# Shaping a nanobody against a carboxymuconolactone decarboxylase-like protein

The target was a Myxococcales protein containing a carboxymuconolactone decarboxylase-like domain.

Target sequence, possibly a single domain: MSRISIPTADTAPAATRPVLQTLQRKLGRVPNLYATIGHSPGALQSMLAWEEALSRSRTISRREREQLNLHVSELNGCGYCISAHSAIGKSLGLSEQDIEAARVGAGANARENAILALARRVVRTGGHGAGGELVRAREAGLSEAEVVDVIAAVSLRSFTNAVAVIAQTELDWPKAPALPEA

Starting nanobody, 123 residues: QVQLVESGGGVVQPGRSLRLSCAASGFTLSNYIVGWYRQAPGKQRELVASIALFNGVTNYADSVKGRFTISRDNSKNTMYLQMNSLKPEDTAVYYCARDSDWMVIDDDEPDYWGQGTQVTVSS

Predicted starting complex, target first:
């Protein structure tokens, strides 16, 4: 099924095991993708530390971050990550409508739309041709720190997207519904 | 505004029970990782019990397993700690706490804390 094996909390590399045990306690299970990344303790620990640092900076809200995660995952075609971040979004209070909008790159206001437009540019071109998105972000009130954090969040999500797509990681989240036809 | 308000502390004899309550406002309790911490005099704050985010699995410090039970009532947006068979070493200020983000794995830094409620176990 998965093309890269999914270690258990008891069979993972020694340096990974405490991290997986913490995830088990906090989340009630170890997500298959995180276990898979945990084949490389350095990759797992660095990814989680980066997630933590971005979260603590409080430049981008939790809602905005999950909207970004959904859109980037949709653009990268990561079914695992779309499903995972749909579940996380619901746990943060996002409605089904909010999740569907985020997946297609639509937010509820100018700031959210500017964040999603910038994220899409980074995914599609690596940042080439982003002048319009940068102007839009500044007009929506994003600081330089916020712009950099959007770019960082895209890179972090693209990493987990790529691992899940390459590994064909077995889904352990409720499957996200198909998007409505346009 | 996020607020957590503990209640139910007091002075009790060893072997007795107390039930702590944590009323949450400004957020939906079931959408976050939540737990109870305690701090005894001269000691560091420690995790006592927590409820996992996605499947409701409860976790306990070894020192309280079998004696304490964490639960929540989502209709009242309230978390509880049932403390049975209390011992003098359970004497501490008890705090309810919310982790601000599940991606933050640091066990000792919840983002929001209640003010605490004193539990004293003595003869």
């Amino acid at each position: 099924m998965s093309r890269i094996s999914i270690p258990t909390a008891d069979t993972a590399p020694a340096a990974t095991r405490p991290v997986l045990q913490t995830l088990q306690r906090k989340l009630g299970r170890v997500p298959n993708l995180y276990a898979t990344i945990g084949h490389s303790p350095g990759a797992l620990q660095s990814m989680l530390a980066w997630e933590e640092a971005l979260s603590r900076s409080r430049t981008i809200s939790r809602r905005e971050r999950e909207q970004l995660n959904l859109h980037v995952s949709e653009l990268n075609g990561c079914g695992y990550c779309i499903s995972a971040h749909s579940a996380i979004g619901k746990s943060l209070g996002l409605s089904e409508q909010d999740i569907e909008a985020a997946r297609v790159g639509a937010g509820a206001n100018a700031r959210e739309n500017a964040i999603l437009a910038l994220a899409r540019r980074v995914v599609r071109t690596g940042g080439h041709g982003a002048g319009g998105e940068l102007v839009r972000a500044r007009e929506a009130g994003l600081s330089e720190a916020e712009v950099v954090d959007v770019i960082a969040a895209v890179s972090l999500r693209s990493f987990t997207n790529a691992v899940a797509v390459i590994a064909q990681t077995e889904l352990d989240w409720p499957k996200a519904p198909a998007l409505p036809e346009a | 505004q996020v607020q957590l308000v503990e209640s139910g502390g007091g002075v009790v004899q060893p072997g007795r029970s107390l039930r702590l309550s944590c009323a949450a406002s400004g957020f939906t309790l079931s959408n976050y990782i939540v737990g109870w911490y305690r701090q005894a005099p001269g000691k560091q704050r420690e995790l006592v019990a927590s409820i996992a985010l996605f499947n409701g699995v409860t976790n306990y410090a070894d020192s309280v397993k079998g004696r304490f039970t964490i639960s929540r009532d989502n209709s009242k947006n309230t978390m509880y700690l049932q403390m049975n068979s209390l011992k003098p070493e359970d004497t501490a200020v008890y705090y309810c706490a919310r982790d601000s983000d599940w991606m933050v794995i640091d066990d000792d830094e919840p983002d929001y804390w209640g003010q605490g409620t004193q539990v004293t176990v003595s003869s």

The largely helical target site included a stretch from Arg25 to Arg29 running into a loop, hydrophobic residues such as Leu48, Ile88 and Trp173, and charged ones such as Glu52 and Arg62. The nanobody met it mainly through its second and third binding loops, CDR2 and CDR3. Numbering is sequential along each chain and follows no antibody scheme.

All structures were modeled, so read every binding effect as a prediction, not a measurement. Each mutant was compared with the working design, the best so far.

## 1. Positions 52 and 106

With glutamate in place of Ala52 and asparagine in place of Asp106, binding was predicted to go down sharply. Ala52 had rested against target Leu27, while Asp106 lay near the like-charged target Glu52. The mutant had no reliable pose. Crowding at binder position 52 may have outweighed any relief of repulsion, but neither mutation was isolated.

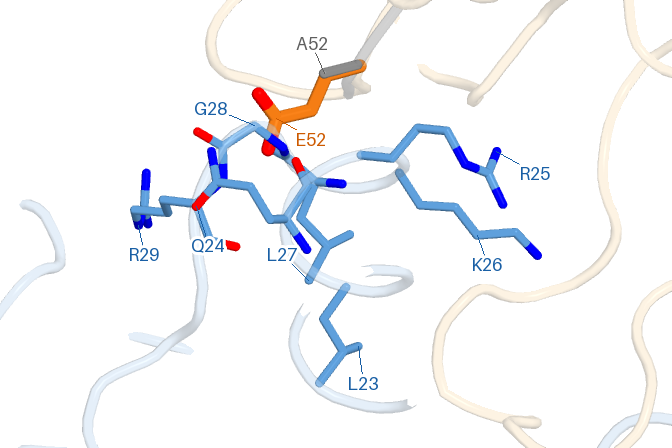
Glutamate in place of Ala52, laid onto the earlier pose near target Lys26 and Leu27, with the old side chain gray, the new orange and target residues blue. Only one of the repeated predictions is pictured each time, with dashes for its possible hydrogen bonds; the description keeps to bonds found in a majority of the models.

## 2. Positions 100 and 111

For glycine in place of Ser100 and threonine in place of Asp111, the predicted binding outlook was negative. The original residues had only grazed target Arg62 and Arg58, respectively, so contacts explained little. The mutant's placement was uncertain; glycine may have made CDR3 too flexible.

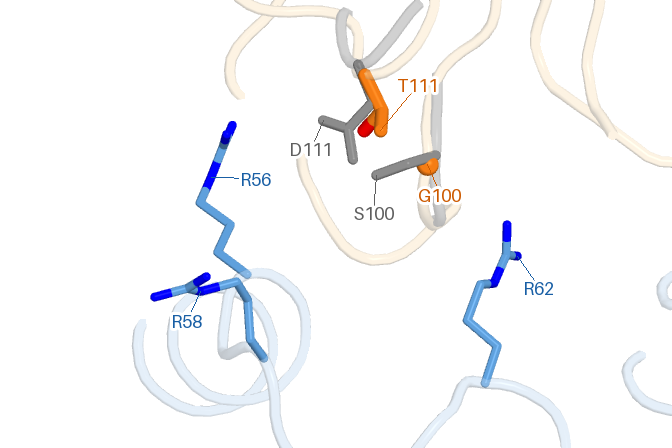
Glycine in place of Ser100 and threonine in place of Asp111, with target Arg56, Arg58 and Arg62.

## 3. Position 33

Engineered into the working design, threonine in place of Ile33 loosened predicted binding. This CDR1 isoleucine had leaned on target Lys26, and no dependable pose emerged without it. Lysine has a long hydrocarbon stem, which a smaller, polar residue probably covered less well.

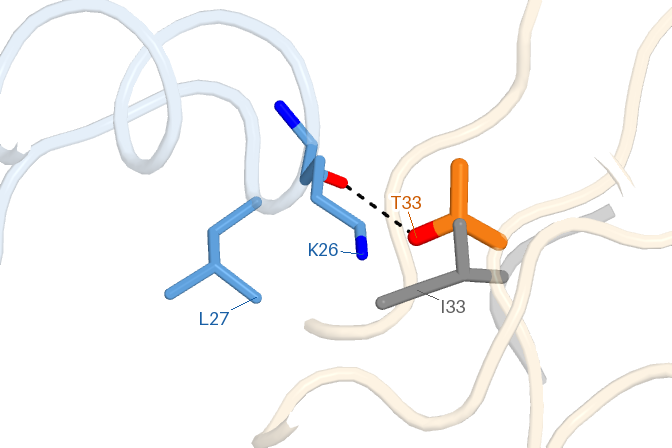
Threonine in place of Ile33, with target Lys26 and Leu27.

## 4. Positions 52 and 106

With tyrosine in place of both Ala52 and Asp106, binding was predicted to fall steeply. The complex could not be modeled with confidence. As with glutamate, a large side chain may not have fitted alanine's space beside target Leu27, although the second mutation again clouded the interpretation.

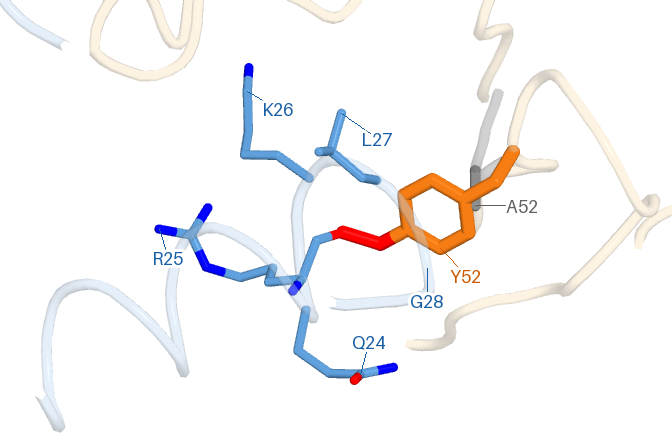
Tyrosine in place of Ala52, with target Gln24 through Gly28.

## 5. Positions 54 and 102

For asparagine in place of Phe54 and tyrosine in place of Trp102, the computed outlook was strongly negative. Both original rings had touched target Leu27, with Phe54 also reaching Trp173, and Trp102 reaching Tyr34 and Ile88. No convincing pose remained, plausibly because the pair gave up too much hydrophobic surface.

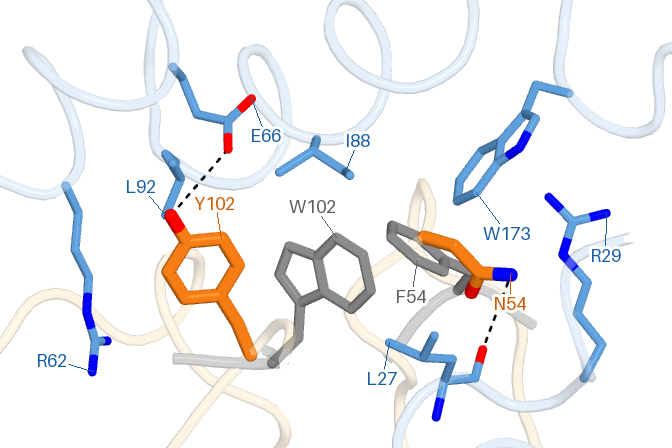
Asparagine in place of Phe54 and tyrosine in place of Trp102, with target Leu27, Ile88 and Trp173.

## 6. Positions 31 and 55

Built into the working design, leucine in place of Asn31 and phenylalanine in place of Asn55 greatly tightened predicted binding. The asparagines had hydrogen-bonded to the target backbone at Ser91 and Gly28, respectively. Leu31 instead packed against target Ser91 and Leu92, while Phe55 covered Gly28, Arg29 and Trp173. Binder Asp99 also switched its salt bridge from target Lys26 to Arg25.

Burying more nonpolar surface probably repaid the lost hydrogen bonds. Both mutations were carried forward, their separate contributions unknown.

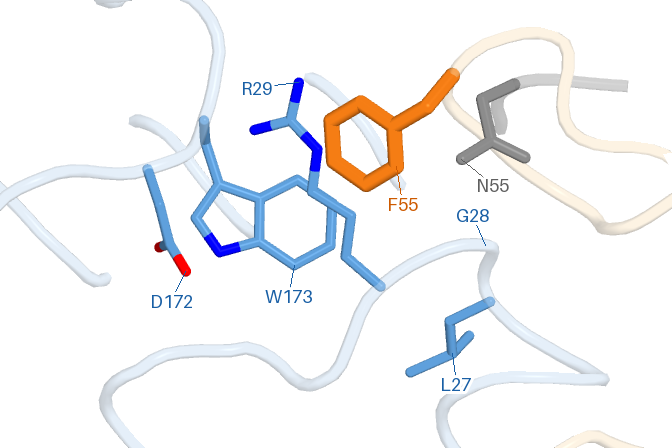
Phenylalanine in place of Asn55, with target Gly28, Arg29 and Trp173.

## 7. Position 103

With tyrosine in place of Met103, binding was predicted to go up. Tyrosine kept methionine's contacts with target Glu51 and Glu52, and added packing and a hydrogen bond with target Ser55. A ring bearing a hydroxyl seemed to suit this polar patch, and Tyr103 joined the working design.

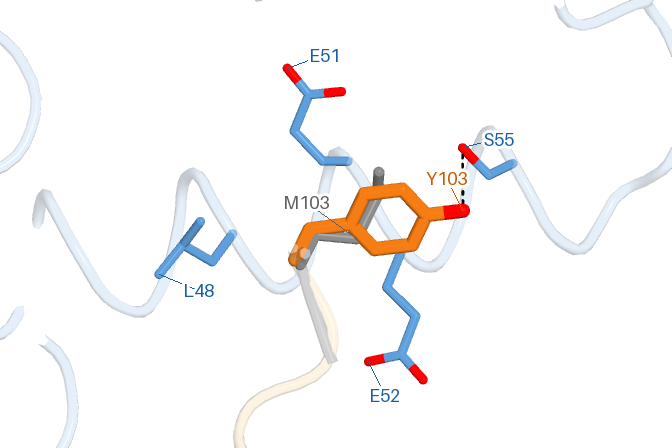
Tyrosine in place of Met103, with target Glu51, Glu52 and Ser55.

## 8. Position 106

For leucine in place of Asp106, the predicted outlook was neutral. Aspartate had no steady partner in the working design, whereas leucine reached target Gln45, Leu48 and Ala49. However, binder Trp102 lost target Leu48 and Glu51 while gaining Ile88, and Tyr103 lost Glu52. Gains and losses may have canceled, and the working design was unchanged.

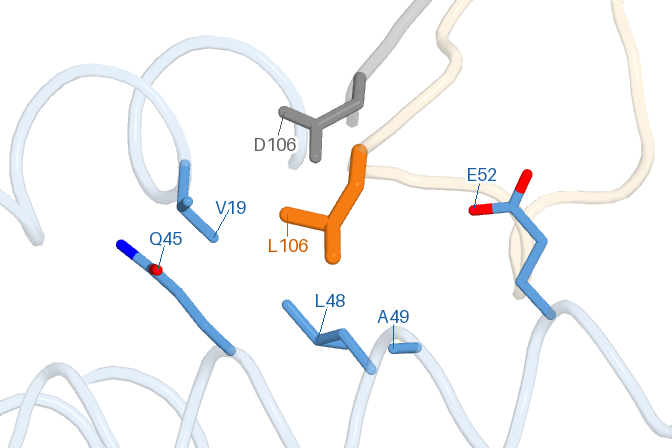
Leucine in place of Asp106, with target Gln45, Leu48 and Ala49.

## 9. Position 52

Introduced alone, aspartate in place of Ala52 greatly loosened predicted binding. Alanine had lightly brushed the target from Arg25 to Gly28, and the mutant found no reliable pose. A carboxylate there would probably be both cramped and cut off from water.

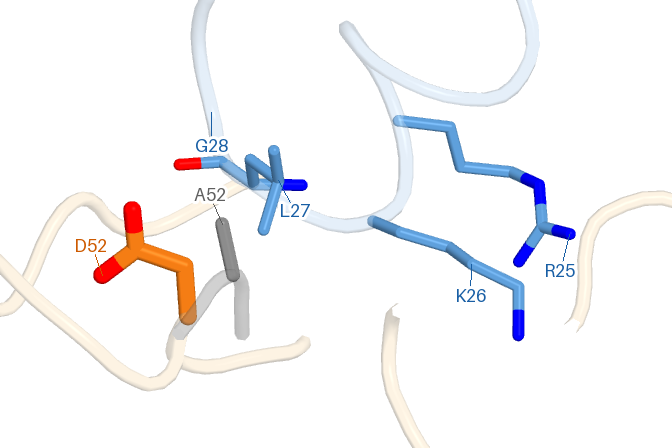
Aspartate in place of Ala52, with target Arg25 through Gly28.

## 10. Positions 33 and 57

With aspartate in place of Ile33 and threonine in place of Val57, binding was expected to drop sharply. The original side chains had lain against target Lys26 and Gly28, respectively, and the new pose was uncertain. An opposite charge near lysine might look attractive, but, as in mutant 3, nonpolar packing seemed to matter. Either mutation could have been responsible.

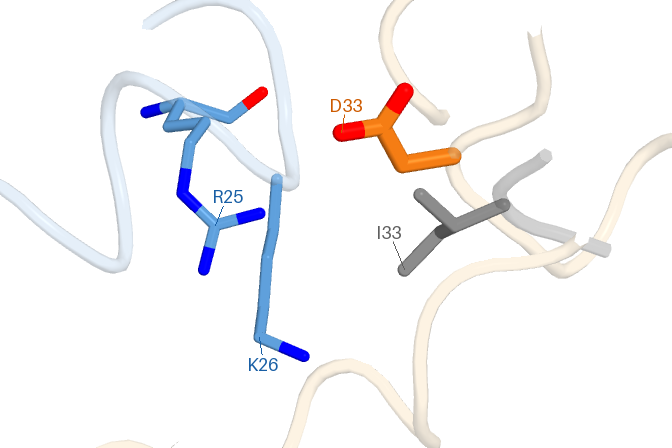
Aspartate in place of Ile33, with target Arg25 and Lys26.

## 11. Positions 99 and 105

For glutamine in place of Asp99 and phenylalanine in place of Ile105, the modeled outlook was strongly negative. Neutral Gln99 gave up the salt bridge to target Arg25 and scarcely reached Lys26. Phe105 retained target Thr22, Leu23 and Leu48 but exchanged Val19 for Lys26. Hydrogen bonds from binder Asn59 and Ser100 also disappeared. The missing charge, the bulkier ring or both may have unsettled this region.

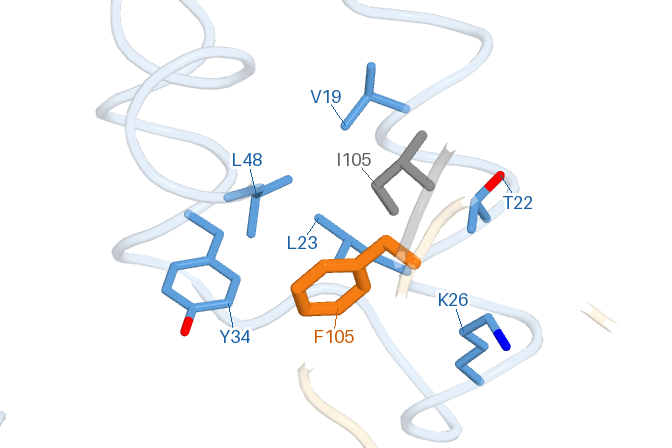
Phenylalanine in place of Ile105, with target Val19, Leu23, Lys26 and Leu48.

## 12. Position 52

Engineered into the working design, methionine in place of Ala52 severely weakened predicted binding. Alanine's light contact with target Arg25 through Gly28 gave way to an uncertain pose. Since methionine is uncharged, size became the simplest explanation fitting all four replacements at this position.

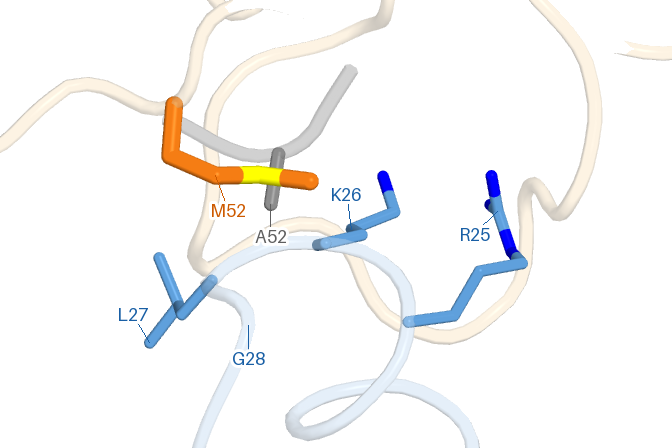
Methionine in place of Ala52, with target Arg25 through Gly28.

## 13. Positions 54 and 102

With proline in place of Phe54 and arginine in place of Trp102, binding was predicted to go far down. Phe54 had touched target Leu27, Ala87, Ile88, Ser91 and Trp173, and shared a backbone hydrogen bond with Leu27. Proline lacks both the aromatic ring and a backbone NH, while arginine brought charge where tryptophan had met target Leu27, Tyr34, Leu48 and Glu51. Either could explain why no trustworthy pose emerged.

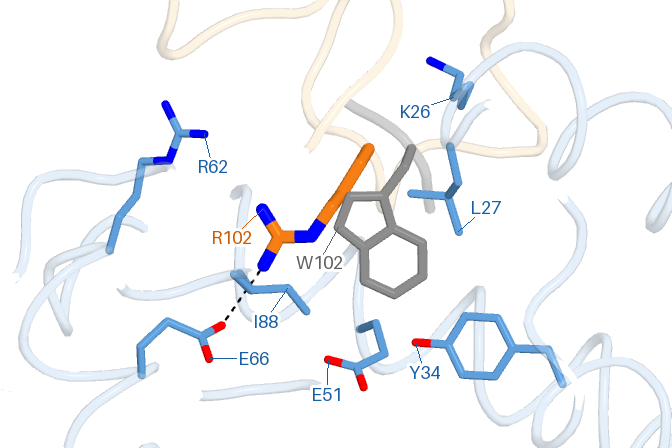
Arginine in place of Trp102, with target Leu27, Tyr34, Glu51 and Ile88.

## 14. Positions 31 and 106

For asparagine in place of Leu31 and leucine in place of Asp106, the predicted outlook was positive. The restored Asn31 gave up target Leu92 and only skimmed Ser91. Leu106 replaced an unpartnered aspartate and settled on the nonpolar target residues Val19, Leu48 and Ala49. Binder Asp99 also regained its salt bridge with target Lys26.

Leu106 had been neutral alongside Leu31, so the benefit apparently depended on restoring Asn31, whose own contacts did not explain it. Both mutations were carried forward.

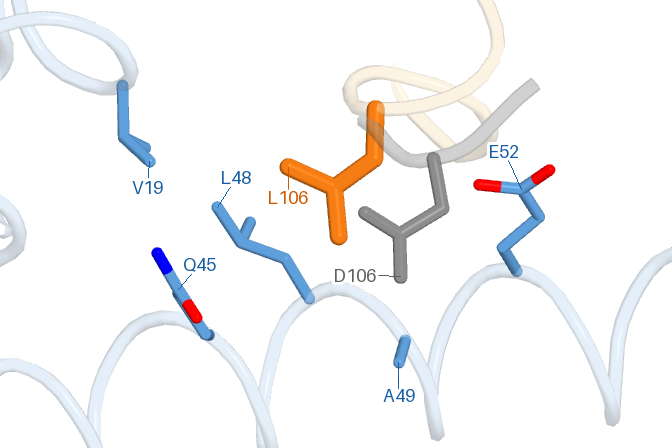
Leucine in place of Asp106, with the old binder laid onto the new pose near target Val19, Leu48 and Ala49.

## 15. Position 104

Added to the working design, asparagine in place of Val104 loosened predicted binding. Valine had packed against target Glu52 and Arg56 while its backbone hydrogen-bonded to Lys26. Asparagine kept only glancing contacts. Even among charged neighbors, a branched nonpolar residue may have held the loop in position better.

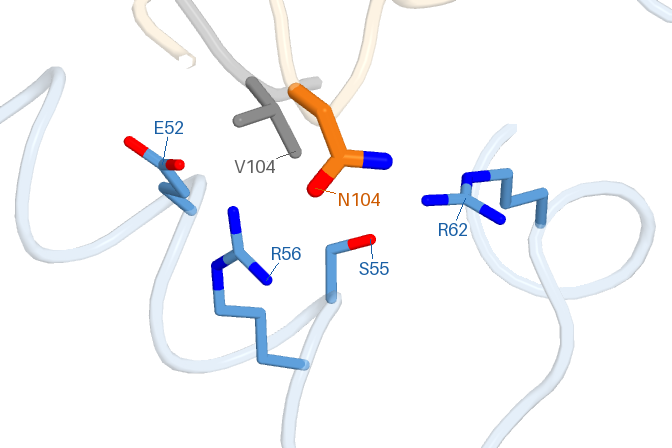
Asparagine in place of Val104, with target Glu52, Arg56 and Arg62.

## 16. Positions 31 and 53

With leucine in place of Asn31 and serine in place of Leu53, binding was predicted to fall sharply. Asn31 had hardly met target Ser91, whereas Leu53 had packed against target Leu27 and formed a backbone hydrogen bond with Lys26. The mutant lacked a reliable pose. Earlier working designs had tolerated Leu31, making the small, polar serine the likelier cause, though it was not tested alone.

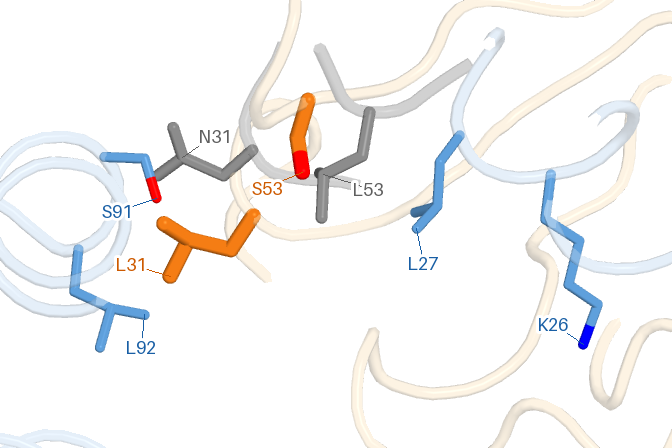
Leucine in place of Asn31 and serine in place of Leu53, with target Lys26, Leu27, Ser91 and Leu92.

## What this target wants from a binder

Mutant 14 was the best overall, with a confidently modeled interface and far better predicted binding than the start. It carried phenylalanine in place of Asn55, tyrosine in place of Met103 and leucine in place of Asp106.

Final sequence: QVQLVESGGGVVQPGRSLRLSCAASGFTLSNYIVGWYRQAPGKQRELVASIALFFGVTNYADSVKGRFTISRDNSKNTMYLQMNSLKPEDTAVYYCARDSDWYVILDDEPDYWGQGTQVTVSS

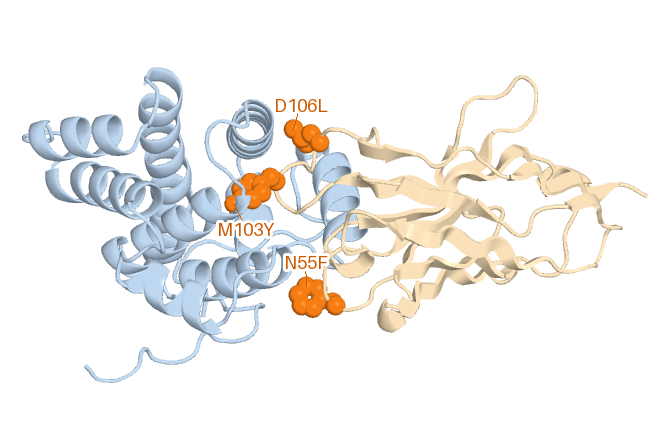
The final complex, with the target pale blue, the binder pale orange and side chains that differ from the start as orange spheres.

The predictions favored nonpolar packing around target Lys26 and Leu27, supplied by binder Ile33, Leu53, Phe54, Trp102 and Ile105 and reinforced by backbone hydrogen bonds. Around this core, binder Asp99, Asp101, Asp107 and Asp108 paired with target Lys26, Arg62, Arg56 and Arg25, respectively.

They also favored an aromatic residue at binder position 55 beside target Trp173, and leucine at 106 when combined with Asn31. Tyrosine suited position 103, although its hydrogen bonds had shifted to target Glu66 and Asn69 in the final model.

The predictions disfavored every enlargement of binder Ala52, polar replacements for Ile33 or Val104, and paired mutations that removed core residues or altered Ser100 and Asp111. As Ala52 illustrated, a residue with little contact was not necessarily free to change.